# Fitting a minibinder to an Enterobacterales cytoplasmic protein

This site mixes exposed backbone, aliphatic patches, and polar and charged side chains. A binder must cover the greasy parts without stranding polar groups that would otherwise bond to water. The target is a cytoplasmic protein from Enterobacterales, possibly a single domain of it, and the binder has 94 residues. All structures and binding effects here are computed, not measured.

Target: MSHPVIPLSAARILHLAAQQLQHPLKRKPVRDDITSAIHNMALLQIDTISVVARSPYLVLFSRLGHYPAQWLEEALAAGKLFEYWAHEACFVPIEDYRLLRHRMLAPEKMGWKYSQAWIDTHHEDIAQLLSHIADNGPVRSADFSAEKRSTSGWWDWKPHKKHLEMLFTSGKLMVVERRNFHRVYDLAEKVLPDWIDAAQTLSVSVVKSPR

Starting binder: MSLYDKLKEKRKEDIEEARKQGRPPAKLSILAEFTEKEVKELYKEVIERMDKINKKYAGKKLSDEVYVKDALELILATQFQQILINYYIIIYKN

A model of the two together, with the target as the first chain:
């Protein structure tokens, strides 16, 4: 049998269509275009600019045109994306969670984003925080300010925010949504889809085995 | 088997696993078993394959015929190029 052929003009059109993931849409966007755009970029950096619009919304605007800003928050809340550290804080498609898992398993290599000394010093408070989340559900850093004021411990408020950030970097907590731009954390085992085996270390061994 | 063929196999394996698990296929995670040296070599191989196809059809008129397998391979190689760049930035550009 002869090999199928197409005109070169058709092949170029197909190739350009395959590359359009980096060009602005030529149609009205739909919800799934949020996750598709981020999937094609591999990640979307979270850069907080509190003047008019946050940076990730502007990057998506450049690719999609006008779109409801809530679609990004909905994609996060639906578990299609997760937040983690690539170079900086990013939205990442959930199907690539295992790739970043190696950083969670070796958080001491995350520089300023993690402190083993902090974990060691505050291990009892951190265990209590984890039990609180397990019993009462997702939390924000702000959820502890009223309780801390009643105990008159101004230091108690600041440590809880840092506890949450340490647990996020080590992968014990994940961001489940954002409320008024603030992260809401829950236990990773409650957030991760069933098909993720968080104990798998494949990505860690590959990254640590240079030739 | 070349590193390029190994990557194609990893992609096929992930697509099948994703279908069984009811998840979208991953793009970056298919590179997880490659070392940094292999990623760099793979990028060079991807570029070489793209160049070979482009040279095969250089000087052709738009009405001239292109093998469908070459057109599809060029598309795949271009997608791999993008994935490799993103992977390198995420994993090795700290």
């Amino acid at each position: 049998m002869s090999h199928p052929v197409i005109p070169l003009s058709a092949a170029r059109i197909l190739h350009l269509a395959a590359q359009q993931l980096q060009h602005p849409l030529k149609r009205k966007p739909v919800r799934d275009d949020i996750t598709s755009a981020i999937h094609n970029m591999a990640l979307l950096q979270i850069d907080t600019i509190s003047v008019v619009a946050r940076s990730p919304y502007l990057v998506l605007f450049s690719r999609l045109g006008h779109y409801p800003a809530q679609w990004l928050e909905e994609a996060l809340a639906a578990g299609k994306l997760f937040e983690y550290w690539a170079h900086e804080a990013c939205f990442v498609p959930i199907e690539d969670y295992r790739l970043l898992r190696h950083r969670m398993l070796a958080p001491e290599k995350m520089g300023w984003k993690y402190s083993q000394a902090w974990i060691d010093t505050h291990h009892e408070d951190i265990a209590q925080l984890l039990s609180h989340i397990a019993d009462n559900g997702p939390v924000r850093s702000a959820d502890f300010s009223a309780e801390k004021r009643s105990t008159s411990g101004w230091w108690d408020w600041k440590p809880h925010k840092k506890h949450l950030e340490m647990l996020f970097t080590s992968g014990k907590l994940m961001v489940v949504e954002r409320r008024n731009f603030h992260r809401v954390y829950d236990l990773a085992e409650k957030v991760l889809p069933d098909w993720i085996d968080a104990a798998q270390t494949l990505s860690v061994s590959v990254v640590k085995s240079p030739r | 088997m070349s590193l390029y063929d190994k990557l194609k196999e990893k992609r096929k394996e992930d697509i099948e696993e994703a279908r069984k698990q009811g998840r979208p296929p991953a793009k970056l995670s298919i590179l997880a078993e490659f070392t940094e040296k292999e990623v760099k070599e793979l990028y060079k191989e991807v570029i070489e394959r793209m160049d070979k196809i482009n040279k095969k059809y250089a000087g052709k008129k738009l009405s001239d015929e292109v093998y469908v397998k070459d057109a599809l391979e060029l598309i795949l190689a271009t997608q791999f190029q993008q994935i490799l760049i993103n992977y390198y930035i995420i994993i090795y550009k700290n």

Each variant is made from the running best and compared with it. Residues belong to the binder unless labelled as the target's.

## Around helix 2 and the end of helix 4

The first variant combines K27R and F34E. Lys27 rests against target His39 and hydrogen-bonds to target Asn40, while Phe34 grazes target Val206. The pair likely disfavors complex formation. No reliable binding mode emerges, and neither substitution can be singled out.

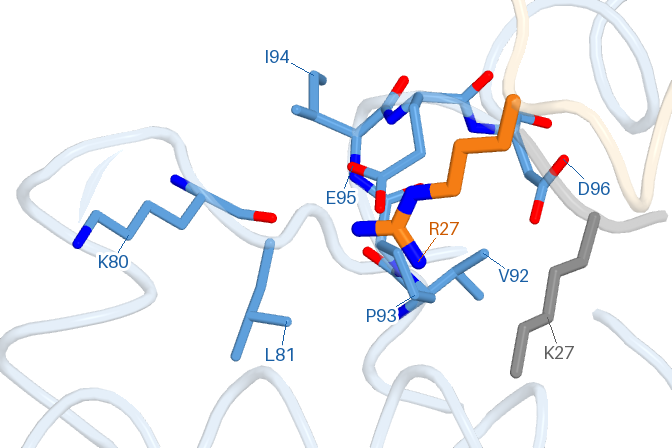
K27R, overlaid on the earlier pose near target Glu95 and Asp96, with the old side chain gray, the new one orange and target residues blue. These views use one predicted model apiece and draw its polar contacts as dashes; the text goes by what most predictions agree on, which may be fewer bonds.

I90L alters a helix 4 residue that meets target Leu43 and bonds through its backbone to target Arg103. Given I90L, the model would expect improved binding, and it becomes the running best. Leucine keeps both contacts and adds target Ala86 and Leu100, while Asn86 gains a hydrogen bond to the target's Met41 backbone. Branching farther from the backbone probably suits this nonpolar patch.

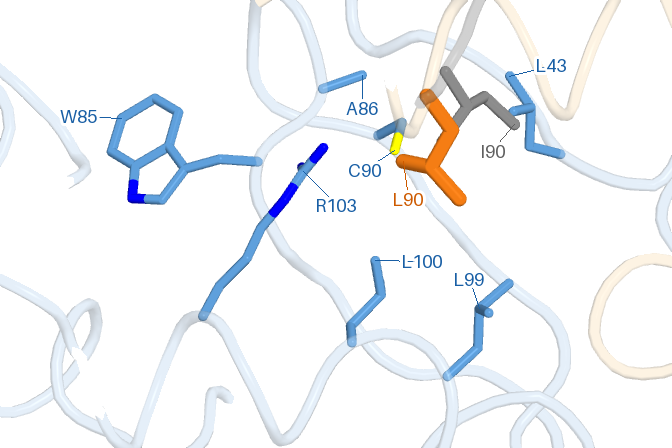
I90L among target Leu43, Ala86, Leu100 and Arg103.

## The strand, helix 2 and their neighbors

Y67L replaces a strand residue lying against target His3 and Val5. In our computational screen, it is predicted to weaken binding. Leucine only brushes that stretch of the target, perhaps because it lacks the ring's broad face.

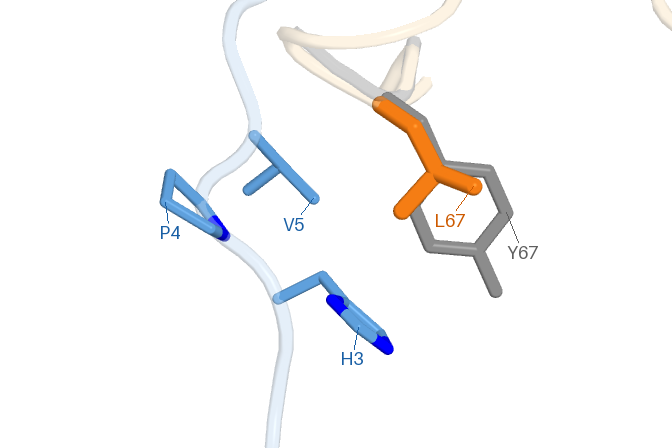
Y67L beside target His3, Pro4 and Val5.

Next come L28K and L74Y. Leu28, in helix 2, nestles against target Ala42, Asp96 and Leu99, and Leu74, in helix 4, meets target His15. Together they likely disfavor complex formation strongly. The model finds no dependable placement. Burying lysine's charge could be costly, though the bulkier tyrosine may also contribute.

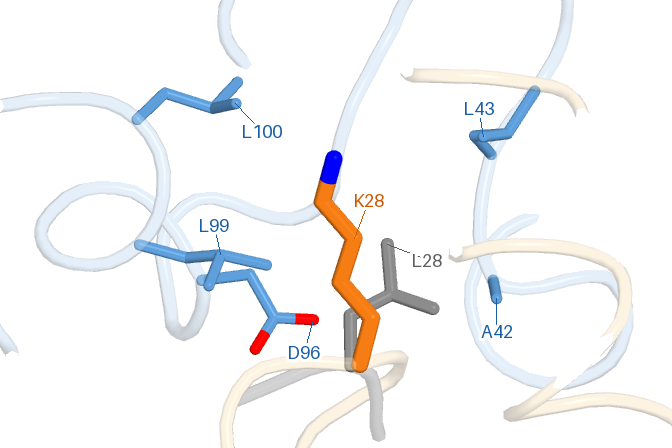
L28K, overlaid on the earlier pose near target Ala42, Asp96 and Leu99.

S29M is paired with D64V. Ser29 hydrogen-bonds to target Asp96 through both side chain and backbone, and Asp64 pairs its backbone with that of target Leu8. The model would expect diminished binding. The pose is uncertain. Methionine cannot replace serine's hydroxyl bond, but valine's share in the result is unknown.

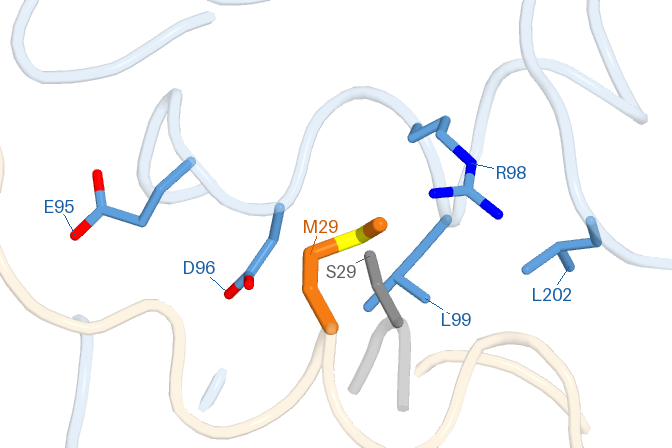
S29M near target Glu95, Asp96 and Arg98.

## Helix 4 and the surfaces flanking it

Q82R and I91M both fall in helix 4. Gln82 skims target Gln19 and Asn40, while Ile91 contacts target Leu99 and bonds through its backbone to target Arg103. The pair is predicted to strengthen binding and is carried forward. Met91 preserves those contacts, and Arg82 reaches target Met41, despite approaching the like-charged target Arg63. Longer side chains may fill the interface better, but the credit cannot be divided.

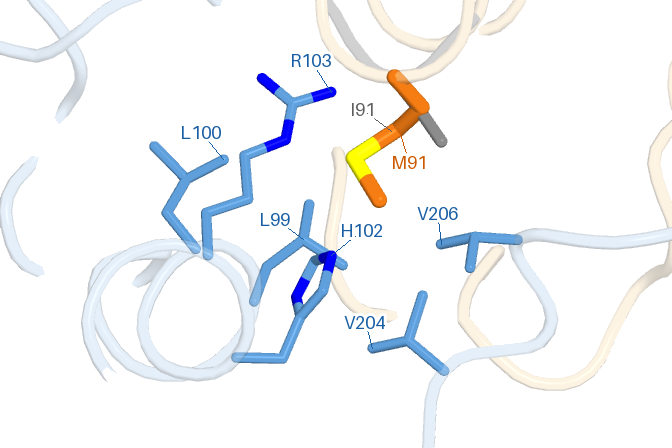
I91M near target Leu99, His102 and Arg103.

L28E revisits the leucine beside target Ala42 and Leu99, together with I89F, where isoleucine lightly touches target Gln45 and Ala86. This combination likely disfavors complex formation by a wide margin. No convincing complex forms in the model. Position 28 may dislike either charge, although it never changes alone.

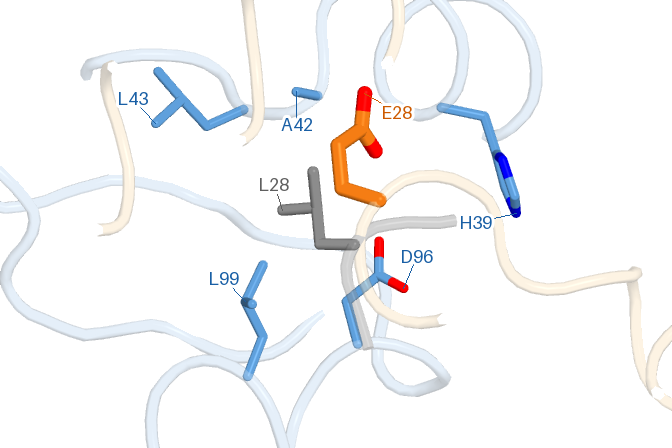
L28E near target Ala42, Asp96 and Leu99.

The next variant carries R23Y and K37R. Arg23, in a loop, lies against target Trp195 and near target Arg98, while Lys37, in helix 3, has no lasting target contact. The model would expect greatly diminished binding. Its placement of the binder is unreliable, and the contacts offer no explanation, since tyrosine removes an apparent charge repulsion.

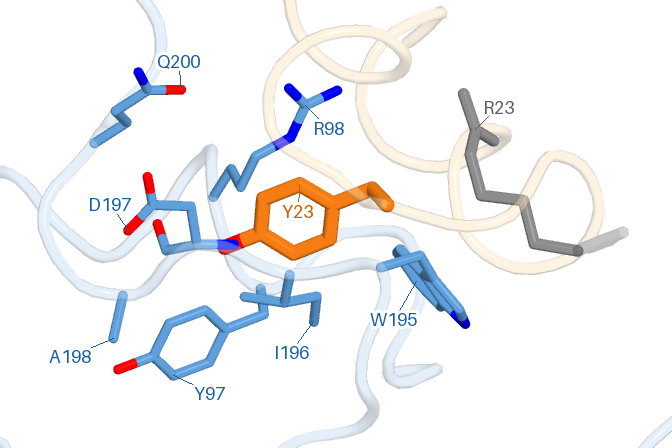
R23Y, overlaid on the earlier pose near target Arg98 and Trp195.

## The strand and the middle of helix 4

Y67L returns on the updated running best, where tyrosine still covers target His3 and Val5. It is predicted to weaken binding. Leucine again makes only glancing contact, and distant backbone bonds disappear, from Pro25 to target His39 and from Ala32 to target Ser205. Reduced coverage remains a plausible cause.

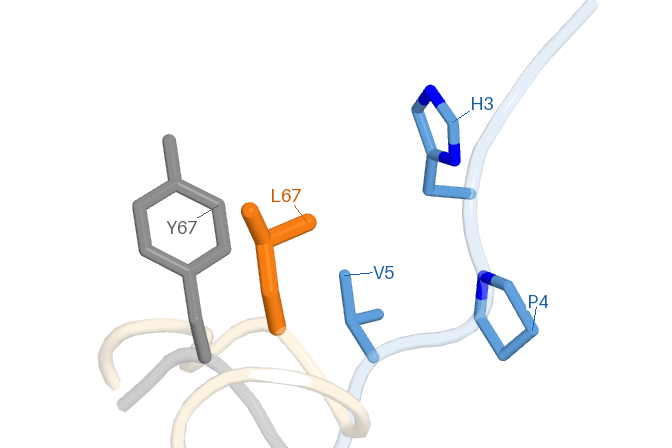
Y67L against target His3, Pro4 and Val5.

E65D shortens a strand residue touching target Val5, and I89E puts an acid where isoleucine grazes target Gln45 and Ala86. The pair likely disfavors complex formation severely. Asp65 still meets target Val5, but Glu89 finds no steady partner, and hydrogen bonds rearrange elsewhere. An unpaired charge at the interface may be responsible, though it is not isolated.

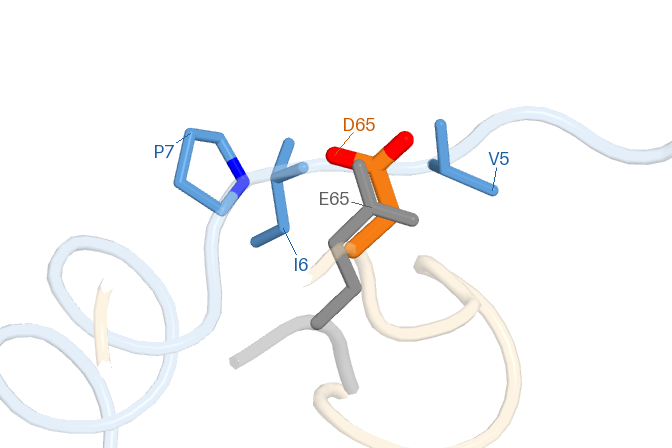
E65D beside target Val5, Ile6 and Pro7.

N86A trims a helix 4 residue that touches target Leu43 and hydrogen-bonds to the target's Met41 backbone. The model would expect improved binding, so this becomes the running best. Alanine gives up the bond but keeps the Leu43 contact, and Arg82 now hydrogen-bonds to target Gln19 and Asn40. The small, helix-favoring residue may let its neighbor settle into better polar contacts.

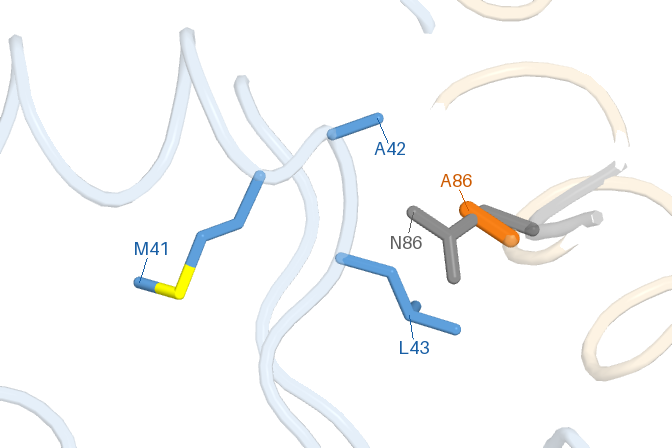
N86A next to target Met41, Ala42 and Leu43.

## The loops and adjoining positions

K60Y changes a loop residue that scarcely reaches target Leu8. It is predicted to leave binding about unchanged and is not kept. Tyrosine makes equally little contact, suggesting that this position is peripheral.

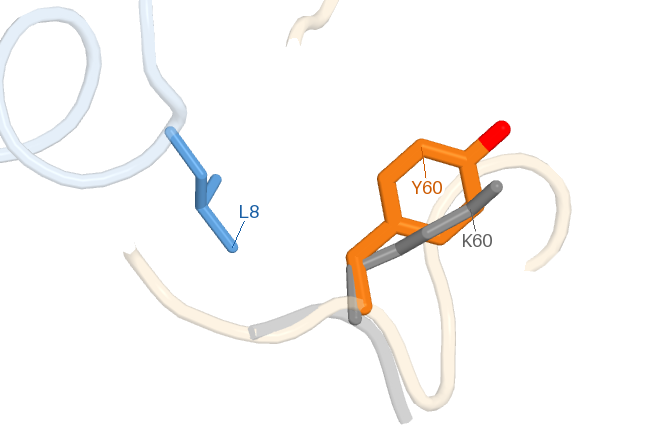
K60Y near target Leu8.

P24R replaces a loop proline resting on target Glu95. It likely leaves complex formation essentially unaffected, and the running best stands. Arginine keeps that contact, forms a salt bridge with target Asp32 and touches target Ser36 and His39. Desolvation and the loss of proline's rigidity may offset these additions.

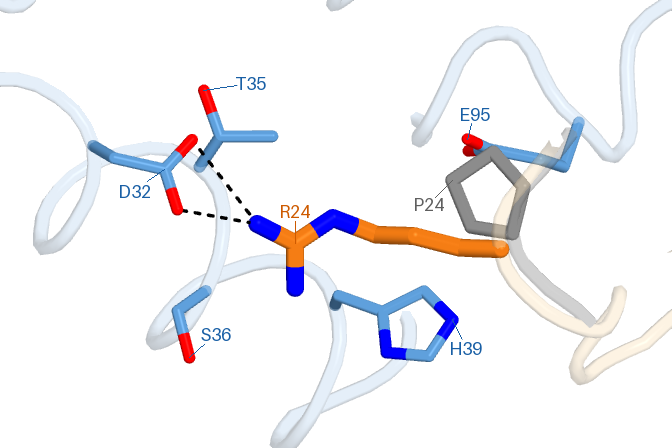
P24R near target Asp32, Ser36, His39 and Glu95.

E17L comes with D64E. Glu17, in helix 1, brushes target Arg98, and Asp64 makes its backbone bond to target Leu8. The model would expect sharply diminished binding. Both contacts persist, yet Arg82 loses its bonds to target Gln19 and Asn40, and Pro25 its bond to target His39. The local contacts do not explain these distant losses.

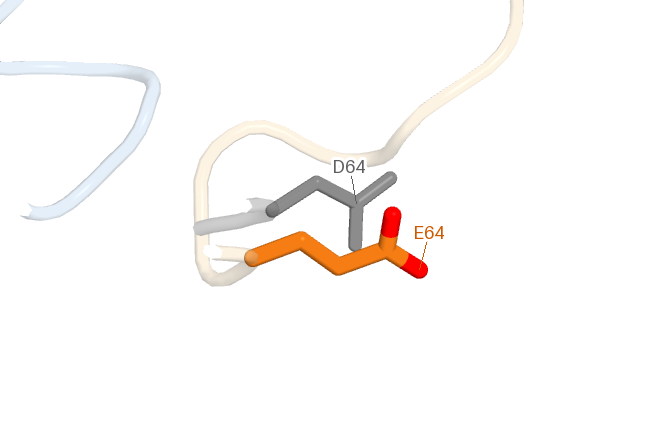
D64E, with no target residue close enough to be drawn.

K27N is combined with Y67L. Lys27 now leans on target His39 and bonds through its backbone to target Asp96, while Tyr67 covers target His3 and Val5. The pair is predicted to strengthen binding and is kept. Asn27 hydrogen-bonds to both the side chain and backbone of target His39, as Pro25 loses its bond there. Leu67 remains marginal, while Glu33 gains contact with target Val206 and Ile75 a backbone bond to target Gln19. Since Y67L alone twice lowers predicted binding, the compact asparagine amide probably drives the gain, though K27N is never tested alone.

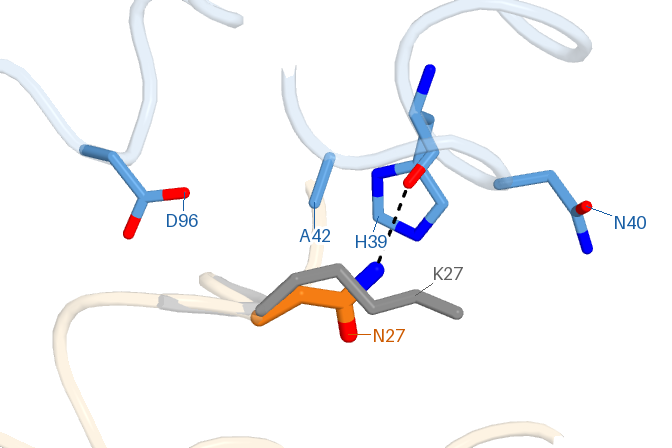
K27N near target His39, Asn40 and Asp96.

## What this target wants

The overall best design carries K27N, Y67L, Q82R, N86A, I90L and I91M. Its modelled interface is confident, and it is predicted to bind far better than the start.

Final binder: MSLYDKLKEKRKEDIEEARKQGRPPANLSILAEFTEKEVKELYKEVIERMDKINKKYAGKKLSDEVLVKDALELILATQFQRILIAYYILMYKN

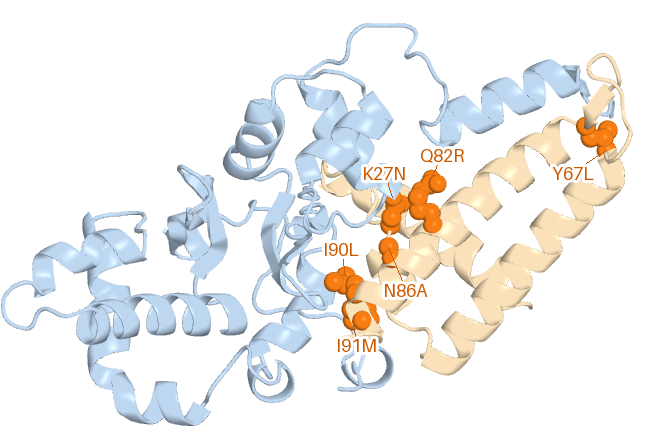
The final complex, with the target pale blue, the binder pale orange and the substituted side chains as orange spheres.

The predictions favor a backbone that pairs with the target's N-terminal stretch through Leu62, Asp64, Val66 and Val68, with Leu74 and Ile75 covering the helix around target His15. They favor nonpolar side chains at 28, 90 and 91, facing the target's Ala42, Leu43, Leu99 and Leu100 patch, with leucine over isoleucine at 90 and alanine over asparagine at 86. The favored design meets polar groups with hydrogen-bonding partners: Asn27 for target His39, Ser29 for target Asp96, and Arg82 for target Gln19 and Asn40.

The predictions argue against Y67L on its own. More tentatively, because the evidence comes from paired substitutions, they discourage charge at 28, an aromatic or acid at 89, and replacing Arg23, Ser29 or Asp64. Larger side chains at 24 and 60 bring no predicted benefit, even when they add a salt bridge.